Substitutions in a nanobody against a DUF2188 domain-containing protein

The starting design is a 121-residue nanobody (VHH) that has no reliably modelled position on its target, a DUF2188 domain-containing protein from Cytophagales. Nothing here is measured in an experiment: structures and binding effects alike are computational predictions.

Target sequence: MWSTTHFPAAMRSLNPSTRAKAIEIANQLLEQGQIDNQKAVAISVDEARRWARKASSEQAWVQARTFA

Starting nanobody: QVQLQESGGGLVQPGSSLRLSCAASGFTFSEYTMAWVRQAPGKGPEWVSSIRDDSSLTWYATSVKGRFSISRDNPSKTLYLQMNSLRPEDSAVYYCARGEVIVGLSAIDYRGQGTQVTVSS

Modelled complex:
Amino acid sequence: MWSTTHFPAAMRSLNPSTRAKAIEIANQLLEQGQIDNQKAVAISVDEARRWARKASSEQAWVQARTFA
Amino acid sequence: QVQLQESGGGLVQPGSSLRLSCAASGFTFSEYTMAWVRQAPGKGPEWVSSIRDDSSLTWYATSVKGRFSISRDNPSKTLYLQMNSLRPEDSAVYYCARGEVIVGLSAIDYRGQGTQVTVSS
Repeated sequence: MWSTTHFPAAMRSLNPSTRAKAIEIANQLLEQGQIDNQKAVAISVDEARRWARKASSEQAWVQARTFA
Repeated sequence: QVQLQESGGGLVQPGSSLRLSCAASGFTFSEYTMAWVRQAPGKGPEWVSSIRDDSSLTWYATSVKGRFSISRDNPSKTLYLQMNSLRPEDSAVYYCARGEVIVGLSAIDYRGQGTQVTVSS
């Protein structure tokens, strides 16, 4: 399975926290045995990026709401 | 506060269908991945299915793929699980769950009280 020291090239451009999330998702997808490595990696990168964007947006929203 | 209320469970014969519903409140439903998790007596929780916030991606455990169908209606803040061809091993308490990402029990931050599904001859 993938790890922070052994991950697919497609995850190379992700920042460390987003990459760690992508690795977690990819391993869970592969454990379910429904799709191959290539599809699991593609889905996991997309899901991790969506997760990271929501986290950043929620933090900005909370800060703006607090000071408005 | 986050509230999730499941309904639609019951006692049915093998091969029957059931449709579970989950009414959500206390959060922006349309911004979250939603999931179904089930737990049989004496067993740990089992992830069943997930659906992306915009329904563009659905995902199923291999044990239910082809038999169960997850859907959501964001205007009514309702999550659904259509369960067809039910088997005795599907008997469990089914929980509606909110999550961060499409898969995994570790991604779930809230769940409801559950609805009992019993498949018995």

Residues are numbered sequentially along each chain, without an antibody numbering scheme. CDR1, CDR2 and CDR3 are the nanobody's variable loops. Each candidate is made from the best design so far and compared with it, and its substitutions carry forward only if the prediction improves.

Candidate 1. R52W, in CDR2, is predicted to be harmful. A flexible, positively charged arginine gives way to a bulky, neutral tryptophan. Neither version has a dependable placement on the target, so no particular contact can explain the result.

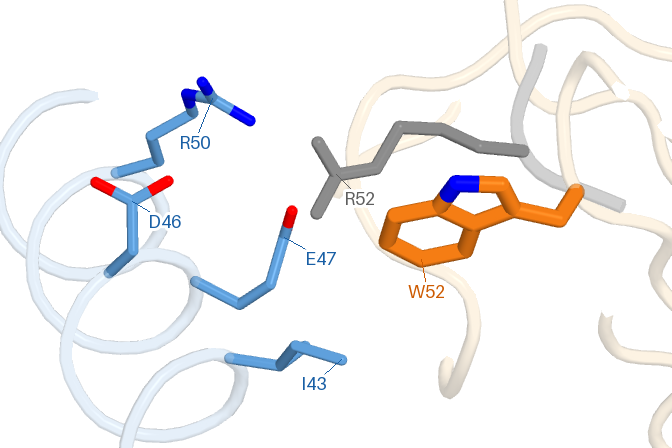
R52W beside target Ile43, Asp46, Glu47 and Arg50, with the old side chain in gray, the new one in orange and target residues in blue. These views use one predicted model apiece and draw its polar contacts as dashes; some don't hold up in repeat predictions, and the text doesn't count them.

Candidate 2. With I102V, in CDR3, predicted affinity is lower. Valine keeps the branched, hydrophobic character of isoleucine but is one carbon smaller. The binding mode remains uncertain, leaving open what that carbon might touch.

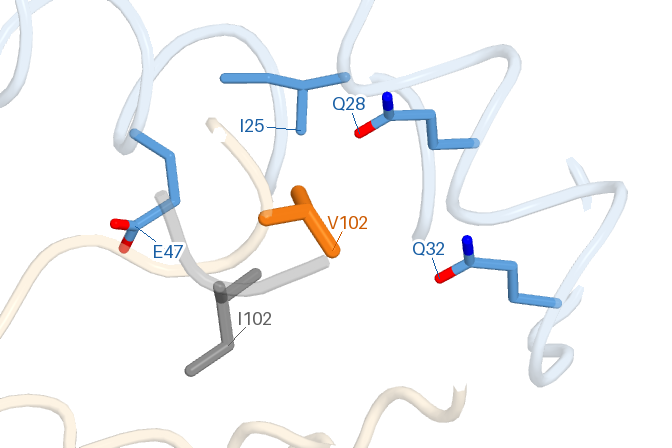
I102V with target Ile25, Gln28, Gln32 and Glu47.

Candidate 3. The predicted effect of I102V+S106G is negative. The same trimming now comes with the loss of a hydroxyl further along CDR3, where glycine also allows the backbone more freedom. There is still no trustworthy interface in which to judge either change.

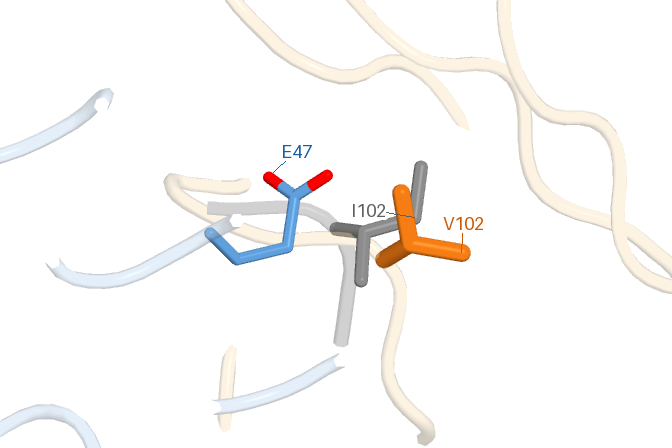
The I102V substitution with target Glu47.

Candidate 4. R52E+S106Y lowers predicted affinity. One substitution reverses a charge in CDR2, and the other replaces a small CDR3 serine with a large aromatic side chain. The nanobody's position stays unresolved, and the two effects cannot be separated.

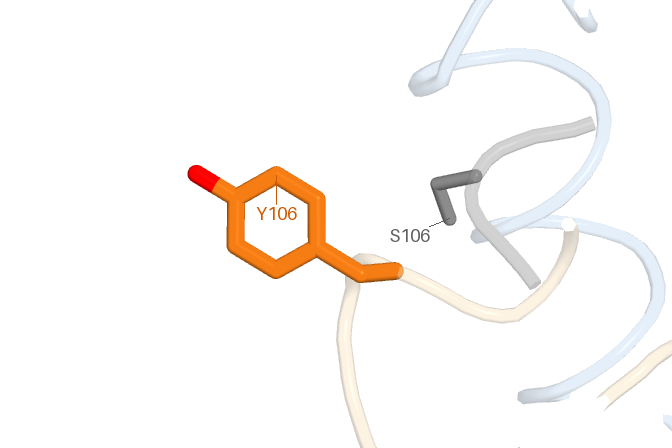
S106Y, with the old binder laid onto the new pose and no target residue near enough to draw.

Candidate 5. I102M+G104D, both in CDR3, is predicted to be harmful. Methionine is longer and more flexible than isoleucine, while aspartate adds a negative charge where glycine had no side chain. The modelled complex is too uncertain to show which matters.

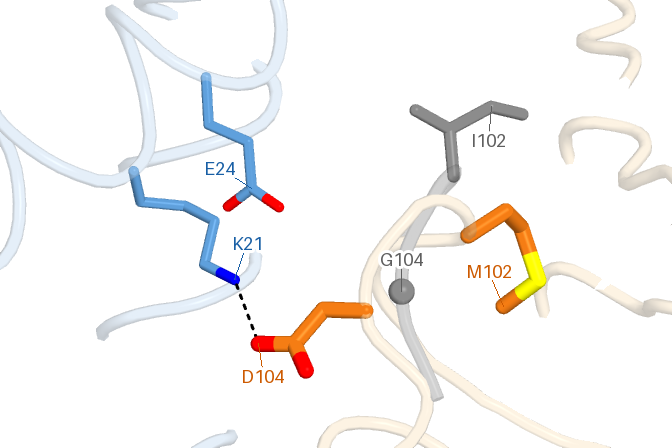
I102M+G104D with target Lys21 and Glu24, the old binder laid onto the new pose.

Candidate 6. For R52Y+V103I, the predicted effect is negative. CDR2 exchanges a positive charge for a phenol ring, and a hydrophobic CDR3 side chain grows by one carbon. No settled binding mode emerges, and the result applies only to the pair.

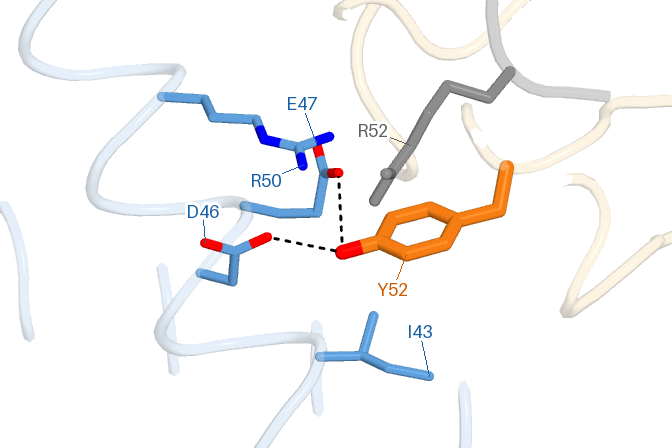
R52Y with target Ile43, Asp46, Glu47 and Arg50.

Candidate 7. R52F+G104A gives lower predicted affinity. Phenylalanine puts a nonpolar ring in CDR2 and alanine restricts the CDR3 backbone, with no reliable contacts to interpret. Every candidate lacking binder Arg52 has fared worse, which suggests that arginine is useful, although only R52W tests this alone. The starting nanobody remains the best design so far.

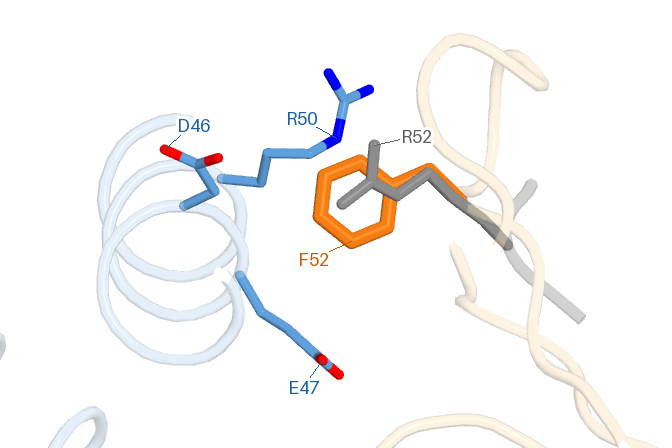
R52F with target Asp46, Glu47 and Arg50.

Candidate 8. E100D+V101H, at adjacent CDR3 positions, is predicted to be helpful. The nanobody now takes a well-defined position on a mostly helical surface. Binder Asp100 forms a salt bridge with target Lys21 and rests against target Trp51. Binder His101 hydrogen-bonds to target Lys21 and Gln28 while lying against Lys21 and Ile25. Aspartate keeps glutamate's charge on a shorter arm, and histidine offers polar atoms that valine lacks, which plausibly suits this mixed polar and hydrophobic patch. Neither can be credited alone here, and both carry forward.

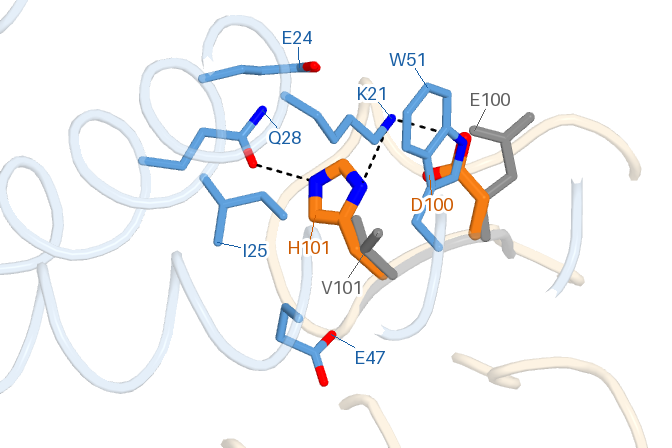
E100D+V101H with target Lys21, Glu24, Ile25, Gln28, Glu47 and Trp51.

Candidate 9. With D54Y+D100S, predicted affinity is lower. In the best design so far, Asp54 in CDR2 forms a salt bridge with target Arg50, and Asp100 in CDR3 forms one with target Lys21. Both replacements are neutral, and the placement becomes uncertain again. Lost charge pairing is a likely cause, though each position's share is unknown.

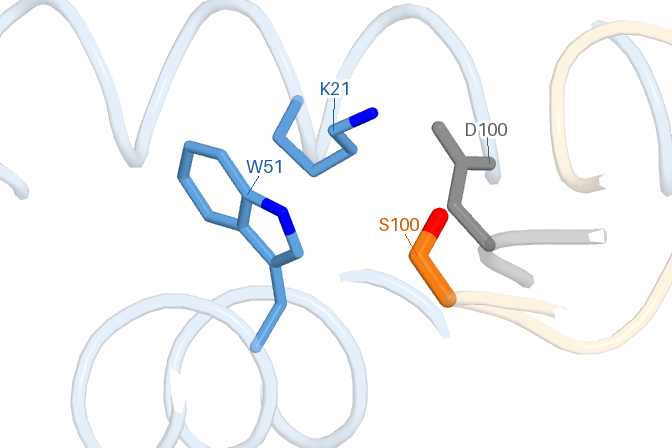
D100S with target Lys21 and Trp51.

Candidate 10. H101V+S106N has a negative predicted effect. Valine cannot make the hydrogen bonds of binder His101, and asparagine, though polar, may not fit where binder Ser106 bonds to target Glu24 and Gln28. The defined binding mode disappears even with binder Asp100 in place, and either substitution could be responsible.

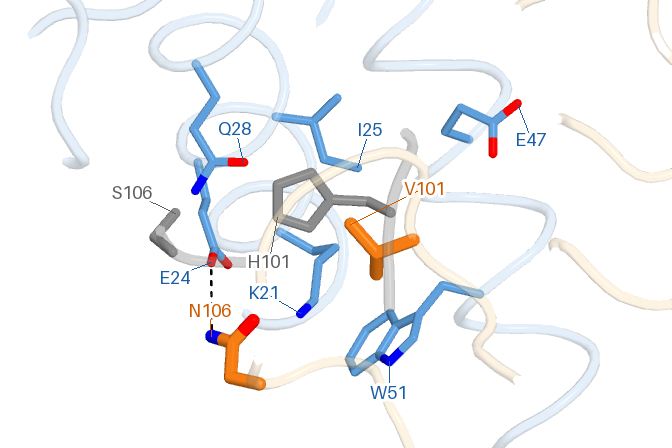
H101V+S106N with target Lys21, Glu24, Ile25, Gln28, Glu47 and Trp51.

Candidate 11. V103I, in CDR3, gives higher predicted affinity. Like the valine before it, isoleucine sits against target Gln28 and Leu29, and its extra carbon may fill that space better. The contacts alone do not explain the gain, since binder Trp47 loses touch with target Gln32, and binder His101 with target Lys21. V103I carries forward. Its earlier appearance, alongside R52Y in a different background, shows how a losing pair can contain a useful substitution.

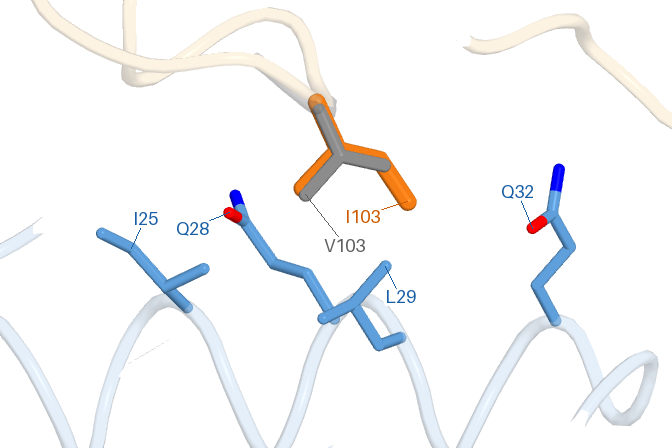
V103I with target Ile25, Gln28, Leu29 and Gln32.

Candidate 12. L57V, in CDR2, is predicted to be very harmful. Binder Leu57 only grazes target Ile43 and Glu47, yet with valine the nanobody can no longer be placed reliably. Such slight contacts do not account for so large a loss. Valine branches closer to the backbone and might disturb the loop's shape, but that is conjecture.

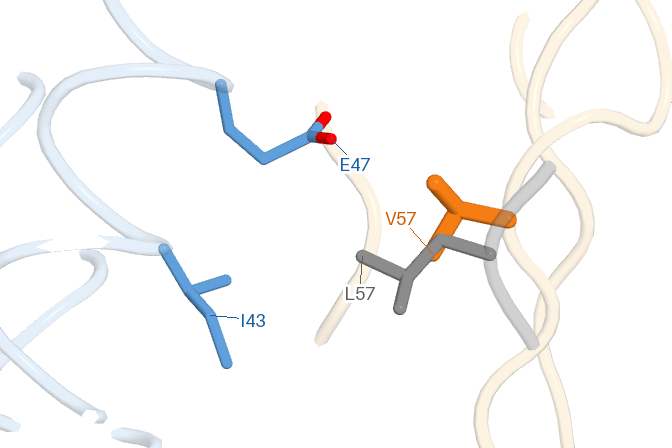
L57V with target Ile43 and Glu47.

Candidate 13. With W59Y, in CDR2, predicted affinity is much lower. Binder Trp59 covers target Leu29, Ile35 and Ile43 and hydrogen-bonds to target Gln32. Tyrosine retains only the contacts with Leu29 and Ile35. The nearby framework also loses hydrogen bonds, from the Tyr60 backbone to target Gln32 and from Thr62 to target Gln34. Renewed contact between binder His101 and target Lys21 does not compensate. The larger indole ring appears both to span the hydrophobic patch and to hold the neighboring framework against the target.

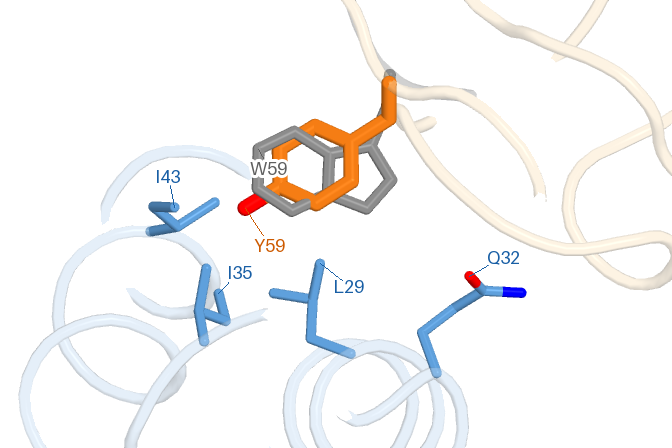
W59Y with target Leu29, Gln32, Ile35 and Ile43.

Candidate 14. The predicted effect of E31T+Y32F, in CDR1, is positive. Binder Glu31 only brushes target Lys54, whereas Thr31 makes a backbone hydrogen bond to it. Phenylalanine gives up the hydrogen bond from binder Tyr32 to target Glu58 and finds no consistent partner. In CDR3, His101 regains its hydrogen bond and packing with target Lys21. A small shift in how the nanobody sits may explain the gain better than either new side chain does. The substitutions are not tested separately, and both carry forward.

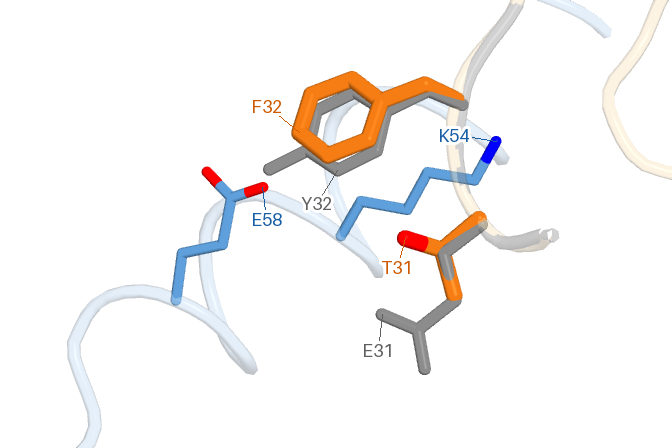
E31T+Y32F with target Lys54 and Glu58.

Candidate 15. I103V+S106G has a strongly negative predicted effect. Binder Ile103 by now reaches target Gln32 as well as Gln28 and Leu29, and valine gives up that extra reach. Glycine loses the hydrogen bonds from binder Ser106 to target Glu24 and Gln28, keeping only a faint contact with the latter. Binder Tyr60, Thr62 and His101 also lose hydrogen bonds to target Gln32, Gln34 and Lys21, respectively, although His101 gains contact with target Glu47. Shrinking these two CDR3 residues together seems to loosen the wider interface.

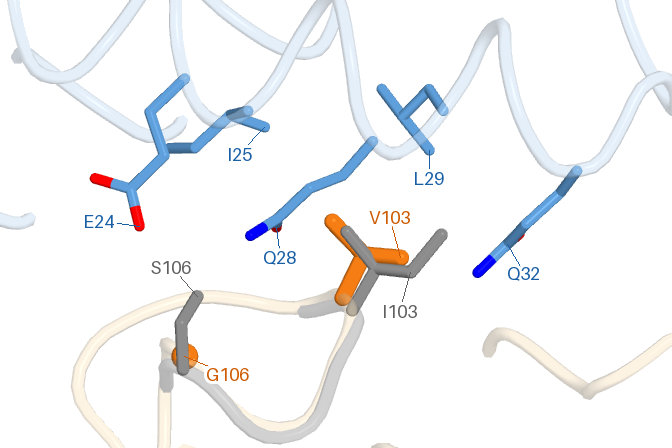
I103V+S106G with target Glu24, Ile25, Gln28, Leu29 and Gln32.

Candidate 16. H101V on its own makes predicted affinity much lower. Binder His101 hydrogen-bonds to target Lys21 and Gln28 and leans on Lys21 and Ile25; with valine, no dependable binding mode remains. This reversal isolates the histidine's importance in the current design. The likely reason is that its ring both packs and hydrogen-bonds, whereas the valine side chain can only pack.

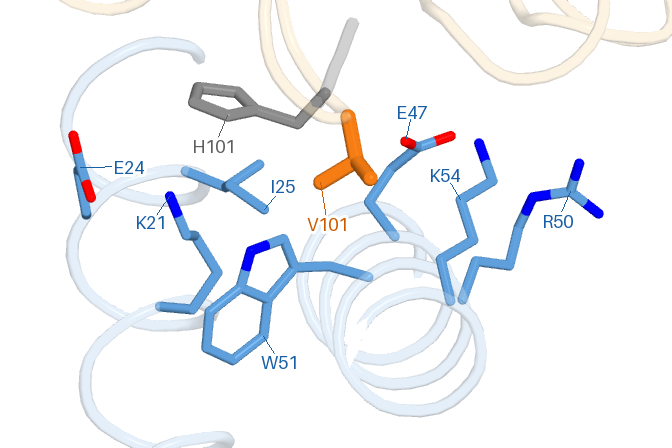
H101V with target Lys21, Glu24, Ile25, Glu47, Arg50, Trp51 and Lys54.

Candidate 17. I103L+S106R is predicted to be very harmful. Leucine has the size of isoleucine but branches differently, which may spoil the fit against target Gln28, Leu29 and Gln32. Arginine could in principle pair with target Glu24, but may be too large for the site where serine bonds to target Glu24 and Gln28. The nanobody's placement becomes uncertain, so neither explanation can be checked.

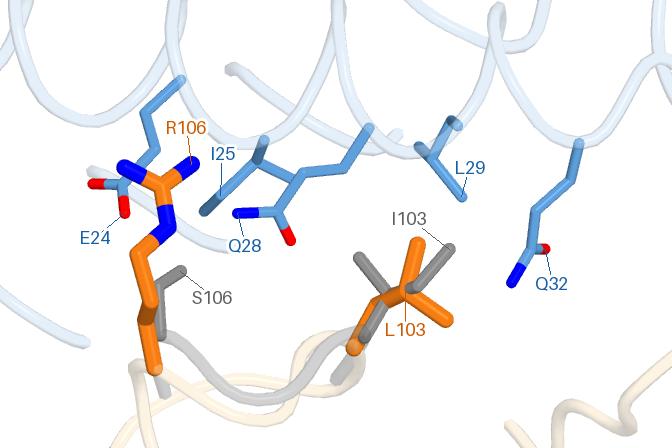
I103L+S106R with target Glu24, Ile25, Gln28, Leu29 and Gln32.

The best design overall is candidate 14, which carries E31T+Y32F+E100D+V101H+V103I. Its predicted affinity is much higher than that of the starting nanobody, and its interface is modelled with confidence.

Final nanobody: QVQLQESGGGLVQPGSSLRLSCAASGFTFSTFTMAWVRQAPGKGPEWVSSIRDDSSLTWYATSVKGRFSISRDNPSKTLYLQMNSLRPEDSAVYYCARGDHIIGLSAIDYRGQGTQVTVSS

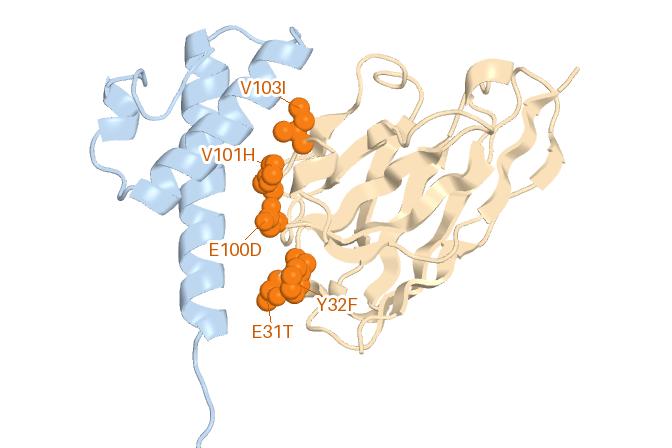
The final complex, with the target in pale blue, the binder in pale orange and side chains that differ from the start as orange spheres.

Against this target, the predictions favor a CDR3 that combines close packing with polar contacts. Binder position 100 suits a short acidic side chain facing target Lys21, and position 101 suits histidine, which engages target Lys21, Ile25 and Gln28. Isoleucine is preferred to valine at binder position 103, against target Gln28, Leu29 and Gln32. Binder Ile102 meets target Glu47 through packing and a backbone hydrogen bond, and the small, polar Ser106 links target Glu24 and Gln28, although its replacements are only ever tested alongside another substitution.

In CDR2, the predictions favor a large aromatic residue and complementary charges. Binder Trp59 spans target Leu29, Ile35 and Ile43, while framework residues Tyr60, Thr62 and Lys65 hydrogen-bond to the target around Gln32 and Gln34. Binder Arg52 forms salt bridges with target Asp46 and Glu47, despite lying close to the like charge of target Arg50. Binder Asp53 and Asp54 pair with that arginine, and Asp53 also reaches target Lys54. In CDR1, Thr31 and Phe32 are favored as a pair.

The predictions argue against replacing binder Arg52, neutralizing Asp54 and Asp100 together, or returning His101 to valine. They also discourage assuming that a similar side chain is a safe one: W59Y and L57V look conservative, yet each greatly lowers predicted affinity.